# Designing a minibinder for a STAS/SEC14 domain-containing protein

The target is a STAS/SEC14 domain-containing protein from Pseudomonadota.

Target sequence: MITLETRDNRVEATVFGEFTLADFRAFEEQIEYANRFHGPVRLLLDLRQMISYTIDVAWEELKFTRAHPDAFDRIAILTDDDWLMWIAWIERFFVHAEIRTFTDEDAARAWLDEPATNAAD

Starting binder: SELEQEIRDLKMFLAMVRSFKERLRNEIEAIEASGDDSEEARRRLAKLYSHLAQAEKWERRLEERLRRAEEALQ

Modelled complex:
């Protein structure tokens, strides 16, 4: 199950239990909508209550990021799971966004709120 | 082609999964060889074995996808 909130170019996604292909399609649609009206997205992805994440979903995510390398500006992932941190590291090879993992939600939000970095300067 | 790009991506992803598996195995071996049987060590081992099982499952699924993609290219 996924919950999604969008405000301007900020998307906040929380996954509970299984992250399904249907959940990914809802997420994909929300990102495409935010991109269309607000530009590259700053994503907060809270995975702390996700129980299962399959290769099938991961493969669909890879295909999405290949097709939309500029969809994201920043991706903050909330997790303390070594497996998910490693997956996030892999995804850096497929998107132009900055990706960081966090265990502290306030730190994640502060980073997503920072002004543009050296790439903008 | 799209199929050739898919094969390159699968090979890279599979190599990364295999590399991660080796890191998990090395940490498991180090803890077991150390003789540390504290509650903290037991909890870490359980997590490592869980991640290793998941990595092995992903490896098998990626190998199957790669095999199908290479067969389709021929």

All structures and binding outcomes here are computed predictions, not experimental measurements.

## Q5W/A55M/R61Y

Q: In the starting binder, our first baseline, Q5 touches target R66, A55 touches target W83, and R61 meets target I55 and forms a salt bridge with D56. In the model, does Q5W/A55M/R61Y tighten or loosen the complex?

A: It loosens the modelled complex, so the baseline stays. The candidate cannot be placed reliably on the target. Lost charge or added bulk may be responsible, but no change is isolated.

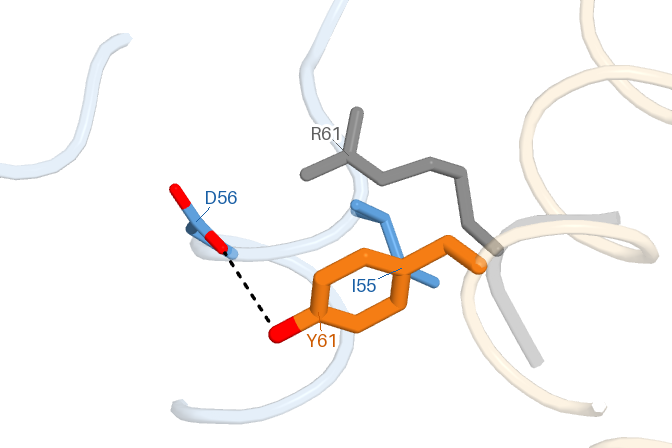
R61Y beside target I55 and D56, with the old side chain gray, the new one orange and target residues blue. Dashes in these pictures mark polar contacts in a single prediction; some don't hold up in repeat predictions, and the text doesn't count them.

## Q5W/H51W

Q: Binder Q5 touches target R66, while H51 hydrogen-bonds to target D81 and rests on W83. Is Q5W/H51W predicted to hold on as well as the baseline?

A: No, it is predicted to hold on less well and is dropped. No dependable bound structure emerges, so contacts cannot show whether one tryptophan is responsible or both.

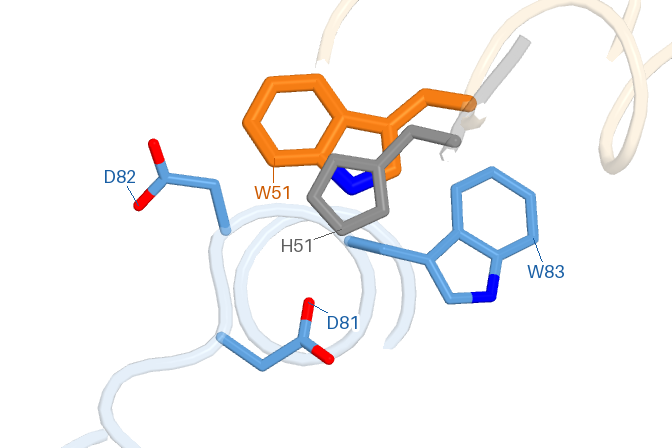
H51W beside target D81, D82 and W83.

## R23H/K47R/R65L

Q: Binder R23 and K47 only graze target W86 and D80, respectively. Binder R65 pairs with target D56 and lies against W59. Is R23H/K47R/R65L predicted to be beneficial, detrimental or neutral?

A: Beneficial in the model, and all three changes enter the baseline. Binder H23 and R47 make no lasting target contact, L65 keeps target W59 without the salt bridge, and binder D9 gains target F94. Leucine may suffice against the aromatic ring while binder R61 still pairs with target D56, though no single change can be credited.

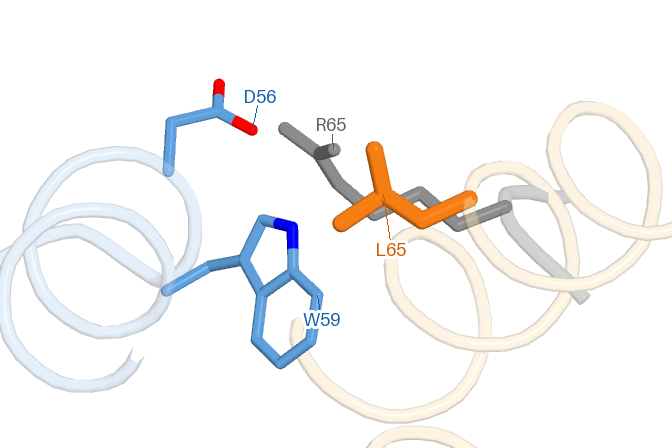
R65L beside target D56 and W59.

## D9W/M12F

Q: Binder D9 touches target W59, L62 and F94 and forms a salt bridge with R66. Binder M12 touches target F94. Judge D9W/M12F: does predicted binding drop?

A: Yes, it drops in the model, and the baseline stands. Binder W9 meets target W59, R66 and F94, and F12 keeps target F94. Binder M16 trades target F93 for W86, and L65 loses target W59. The larger rings probably fail to repay the lost charge pair and disturbed packing.

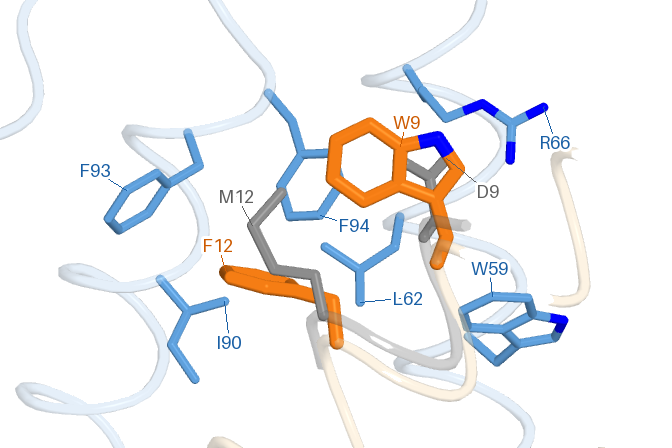
D9W/M12F amid target W59, L62, R66, I90, F93 and F94.

## W58M/R61H

Q: Binder W58 nestles among target Y53, T54, I55, A58, W83 and I87, while R61 touches target I55 and pairs with D56. Does W58M/R61H tighten or loosen the computed complex?

A: It loosens the computed complex greatly and is discarded. The binder's placement becomes uncertain. Removing a broad, well-surrounded ring together with a salt bridge is a plausible cause.

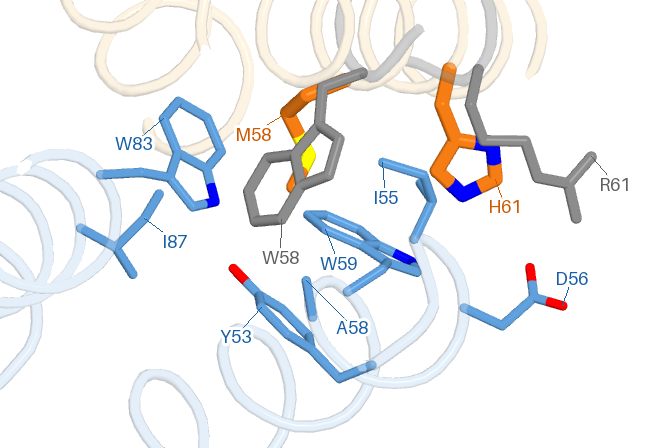
W58M/R61H amid target Y53, I55, D56, A58, W59, W83 and I87.

## R61N

Q: Binder R61 lies against target I55 and pairs with D56. Is R61N expected to hold on as well as before?

A: No, its predicted hold is weaker, so arginine stays. Binder N61 keeps target I55 but loses the salt bridge, suggesting that the charge pair matters beyond packing alone.

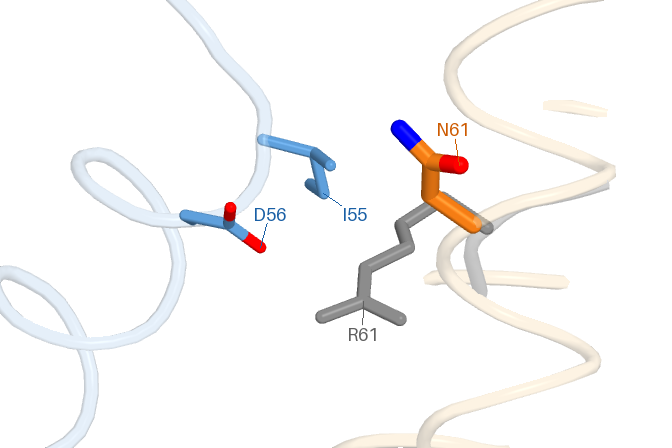
R61N beside target I55 and D56.

## H51N

Q: In the current baseline, binder H51 rests on target W83. Which predicted label fits H51N: beneficial, detrimental or neutral?

A: Detrimental, and histidine stays. Binder N51 only brushes target D82 and W83. The small amide probably cannot replace a ring lying against tryptophan.

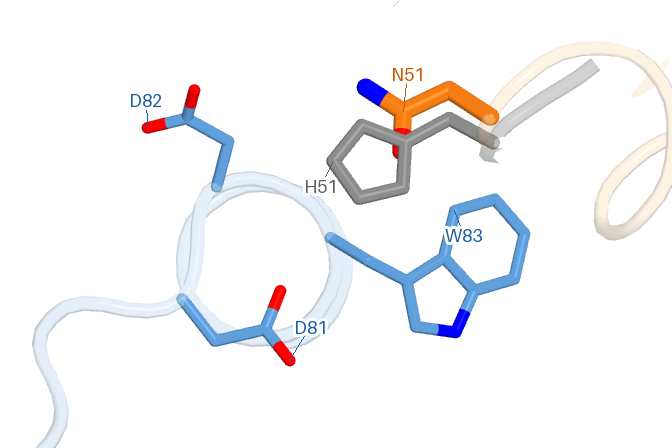
H51N beside target D81, D82 and W83.

## Q54K

Q: Binder Q54, on the second helix, touches target W83. Judge Q54K: does computed binding drop?

A: No, predicted binding climbs, and K54 joins the baseline. It still touches target W83, so the contacts do not explain the gain. Its positive charge may suit the nearby acidic target residues D81 and D82, although no salt bridge appears.

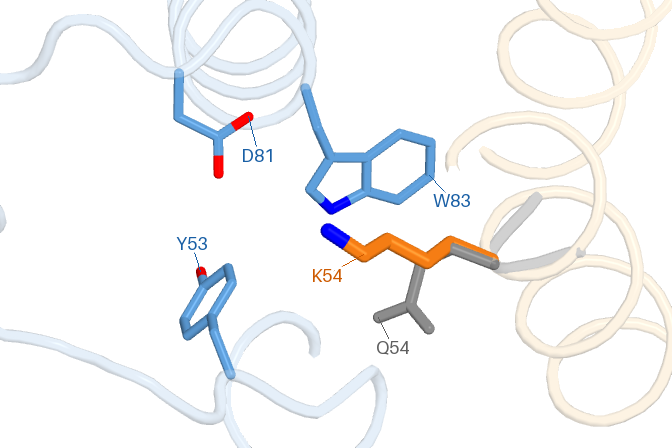
Q54K beside target Y53, D81 and W83.

## L24F

Q: Binder L24, on the first helix, has no consistent contact with the target. Does L24F tighten or loosen the modelled complex?

A: Neither; predicted binding is about the same, and leucine stays. Binder F24 reaches target W83 and W86, and H23 gains target W86. Binder F20 leaves target W83 for W89 and I90. Extra contacts need not help, perhaps because they displace existing packing.

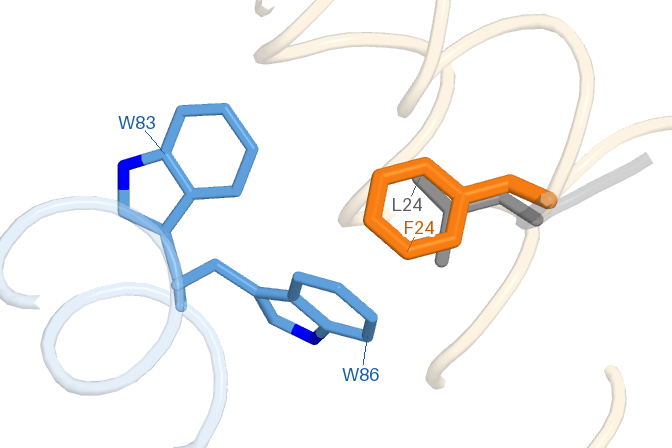
L24F beside target W83 and W86.

## H51R

Q: Binder H51 sits against target W83. In the model, does H51R hold on as well as the baseline?

A: No, it is predicted to hold on far less well and is set aside. Binder R51 touches target D82 instead of W83, while F13 gains target F94. As with asparagine, losing the ring contact with target W83 seems costly, and the added charge yields no salt bridge.

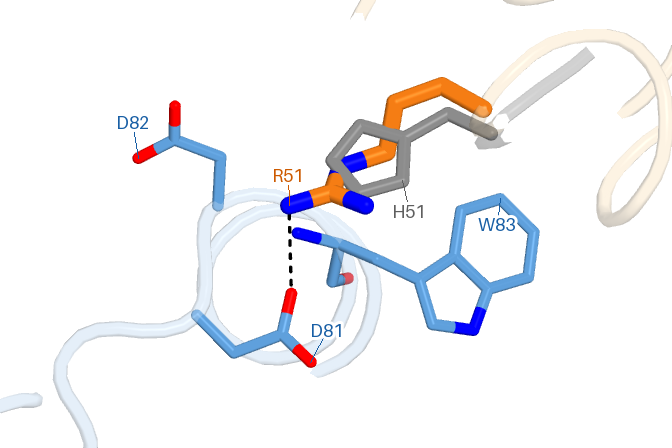
H51R beside target D81, D82 and W83.

## E6D/M16L

Q: Binder E6 touches target W59, and M16 touches target I90 and F93. Choose a predicted label for E6D/M16L: beneficial, detrimental or neutral?

A: Beneficial, and both changes carry forward. Binder D6 keeps target W59 and adds a salt bridge to R66, which binder Q5 also now touches. Binder L16 meets target W89, I90, F93 and F94. The shorter acid may position its charge better, and branched leucine may fit the hydrophobic patch better; either could explain the gain.

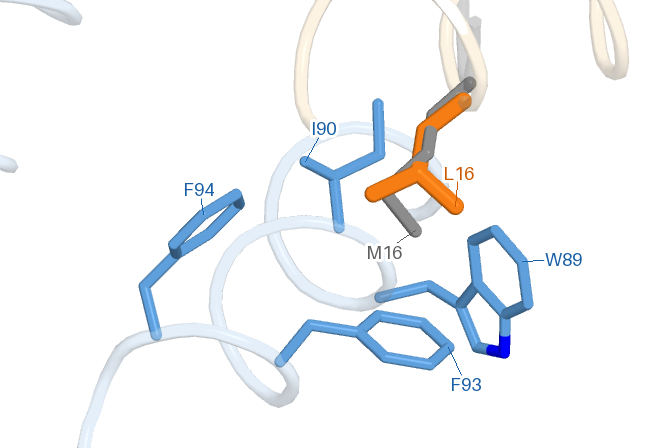
M16L amid target W89, I90, F93 and F94.

## L16V/W58L

Q: Binder L16 contacts target W89, I90, F93 and F94, while W58 contacts target Y53, T54, I55, A58, W83 and I87. Judge L16V/W58L: does predicted binding drop?

A: Yes, it drops sharply in the model, and neither change is kept. No trustworthy bound arrangement emerges. Both replacements are hydrophobic but smaller, so they may leave gaps against the target.

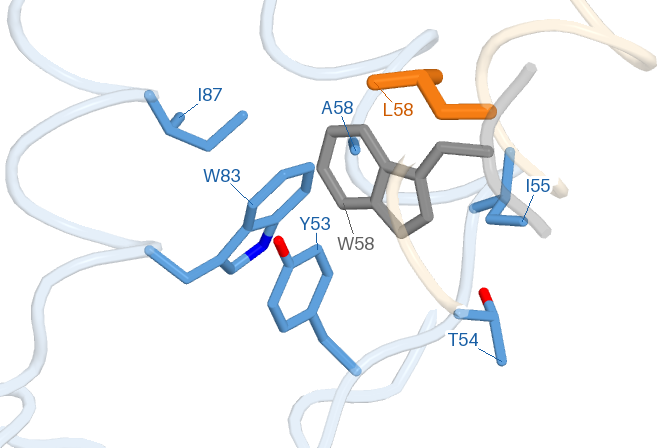
W58L amid target Y53, T54, I55, A58, W83 and I87.

## L10F

Q: Binder L10 leans on target W59. Does L10F tighten or loosen the predicted complex?

A: It loosens the predicted complex greatly, so leucine stays. Binder F10 still touches target W59, but binder D9, L16 and L65 lose target L62, F94 and W59, respectively. The bulkier ring may wedge the surfaces apart.

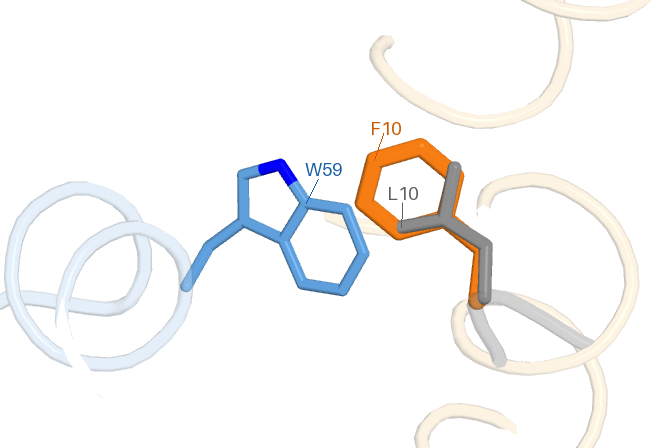
L10F beside target W59.

## R61Q/L65R

Q: Binder R61 touches target I55 and pairs with D56, while L65 touches target W59. Is R61Q/L65R expected to hold on as well as before?

A: Yes, about as well in the model, and the baseline is unchanged. Binder Q61 keeps target I55, R65 keeps target W59 and takes over the D56 salt bridge, and binder F13 loses target L62. Compared with R61N, this suggests that either position can supply the positive partner.

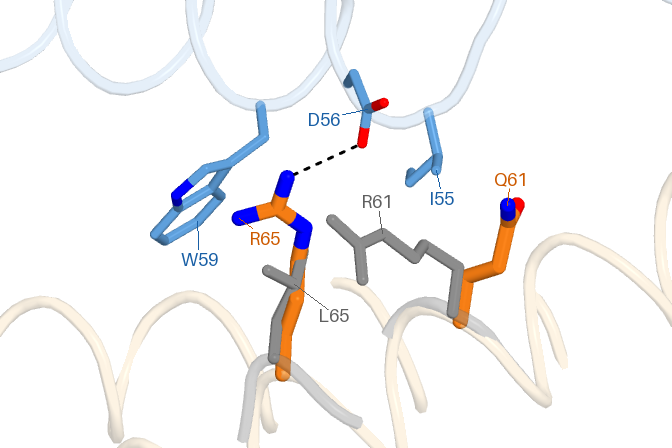
R61Q/L65R beside target I55, D56 and W59.

## E2W/M12F/W58L

Q: Binder E2 skims target R66, M12 touches target F93 and F94, and W58 sits among target Y53, T54, I55, A58, W83 and I87. Is E2W/M12F/W58L predicted to be beneficial, detrimental or neutral?

A: Strongly detrimental, so the baseline stays. The model cannot settle on how this candidate sits. Every candidate replacing binder W58 fares far worse, which points to that ring, although it is never changed alone.

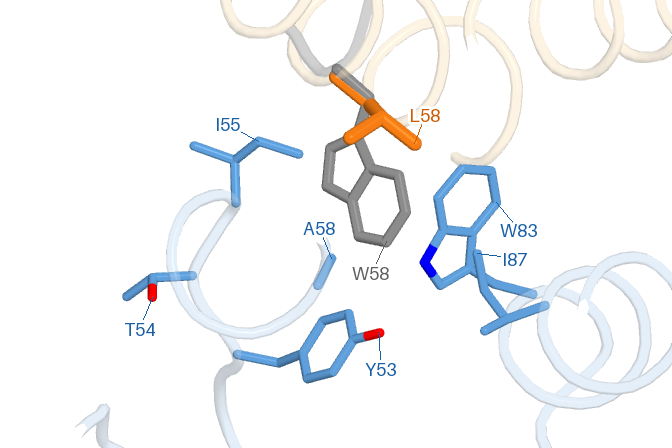
W58L amid target Y53, T54, I55, A58, W83 and I87.

## F20V

Q: Binder F20 lies against target W83 and W86. Judge F20V: does modelled binding drop?

A: No, predicted binding climbs, and V20 is kept. It touches target W86, W89 and I90, while binder H51 gains target D82. Compact valine may fit between the target's large rings more easily than phenylalanine does.

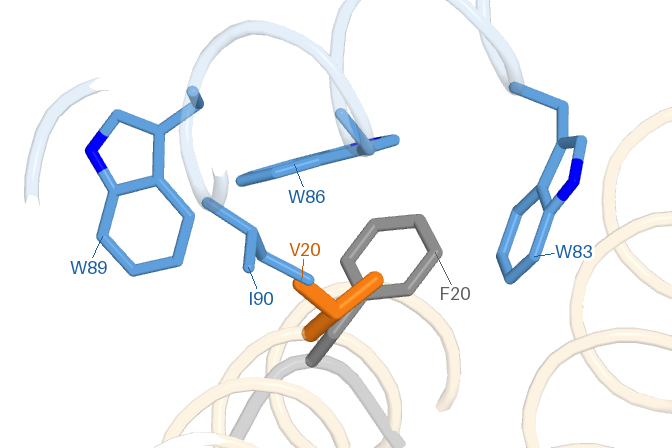
F20V amid target W83, W86, W89 and I90.

## What this target wants from a binder

The best design carries E6D/M16L/F20V/R23H/K47R/Q54K/R65L and is predicted to bind far better than the start, with a confidently modelled interface.

Final binder: SELEQDIRDLKMFLALVRSVKEHLRNEIEAIEASGDDSEEARRRLARLYSHLAKAEKWERRLEELLRRAEEALQ

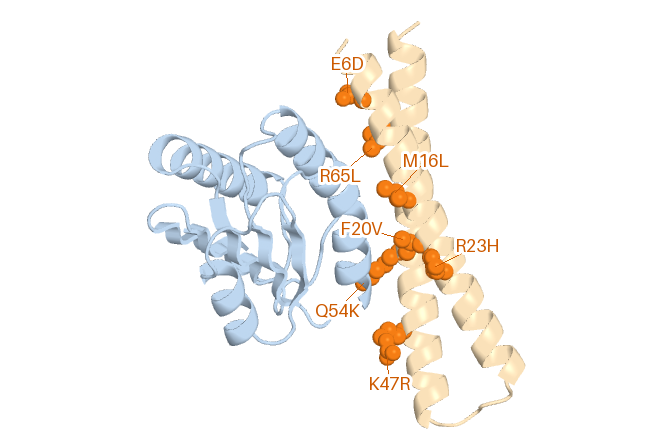
The final complex, with the target pale blue, the binder pale orange and side chains that differ from the start as orange spheres.

The predictions favor a closely fitted hydrophobic face across two helices, supported by charge pairs. On the binder's second helix, they favor tryptophan at 58, between target I55, W83 and their neighbors. Histidine at 51 and lysine at 54 suit target W83. Target D56 appears to need an arginine partner, at binder position 61 or alternatively 65.

On the first helix, they favor aspartates at 6 and 9 facing target R66. Moderately sized nonpolar side chains do much of the packing: leucine at 10 against target W59, and methionine at 12, leucine at 16 and valine at 20 along the target surface from W86 to F94.

The predictions argue against shrinking binder W58, replacing binder H51 or leaving target D56 unpaired. They also discourage adding bulk simply because the target is aromatic: no candidate that introduces phenylalanine, tyrosine or tryptophan improves on its baseline.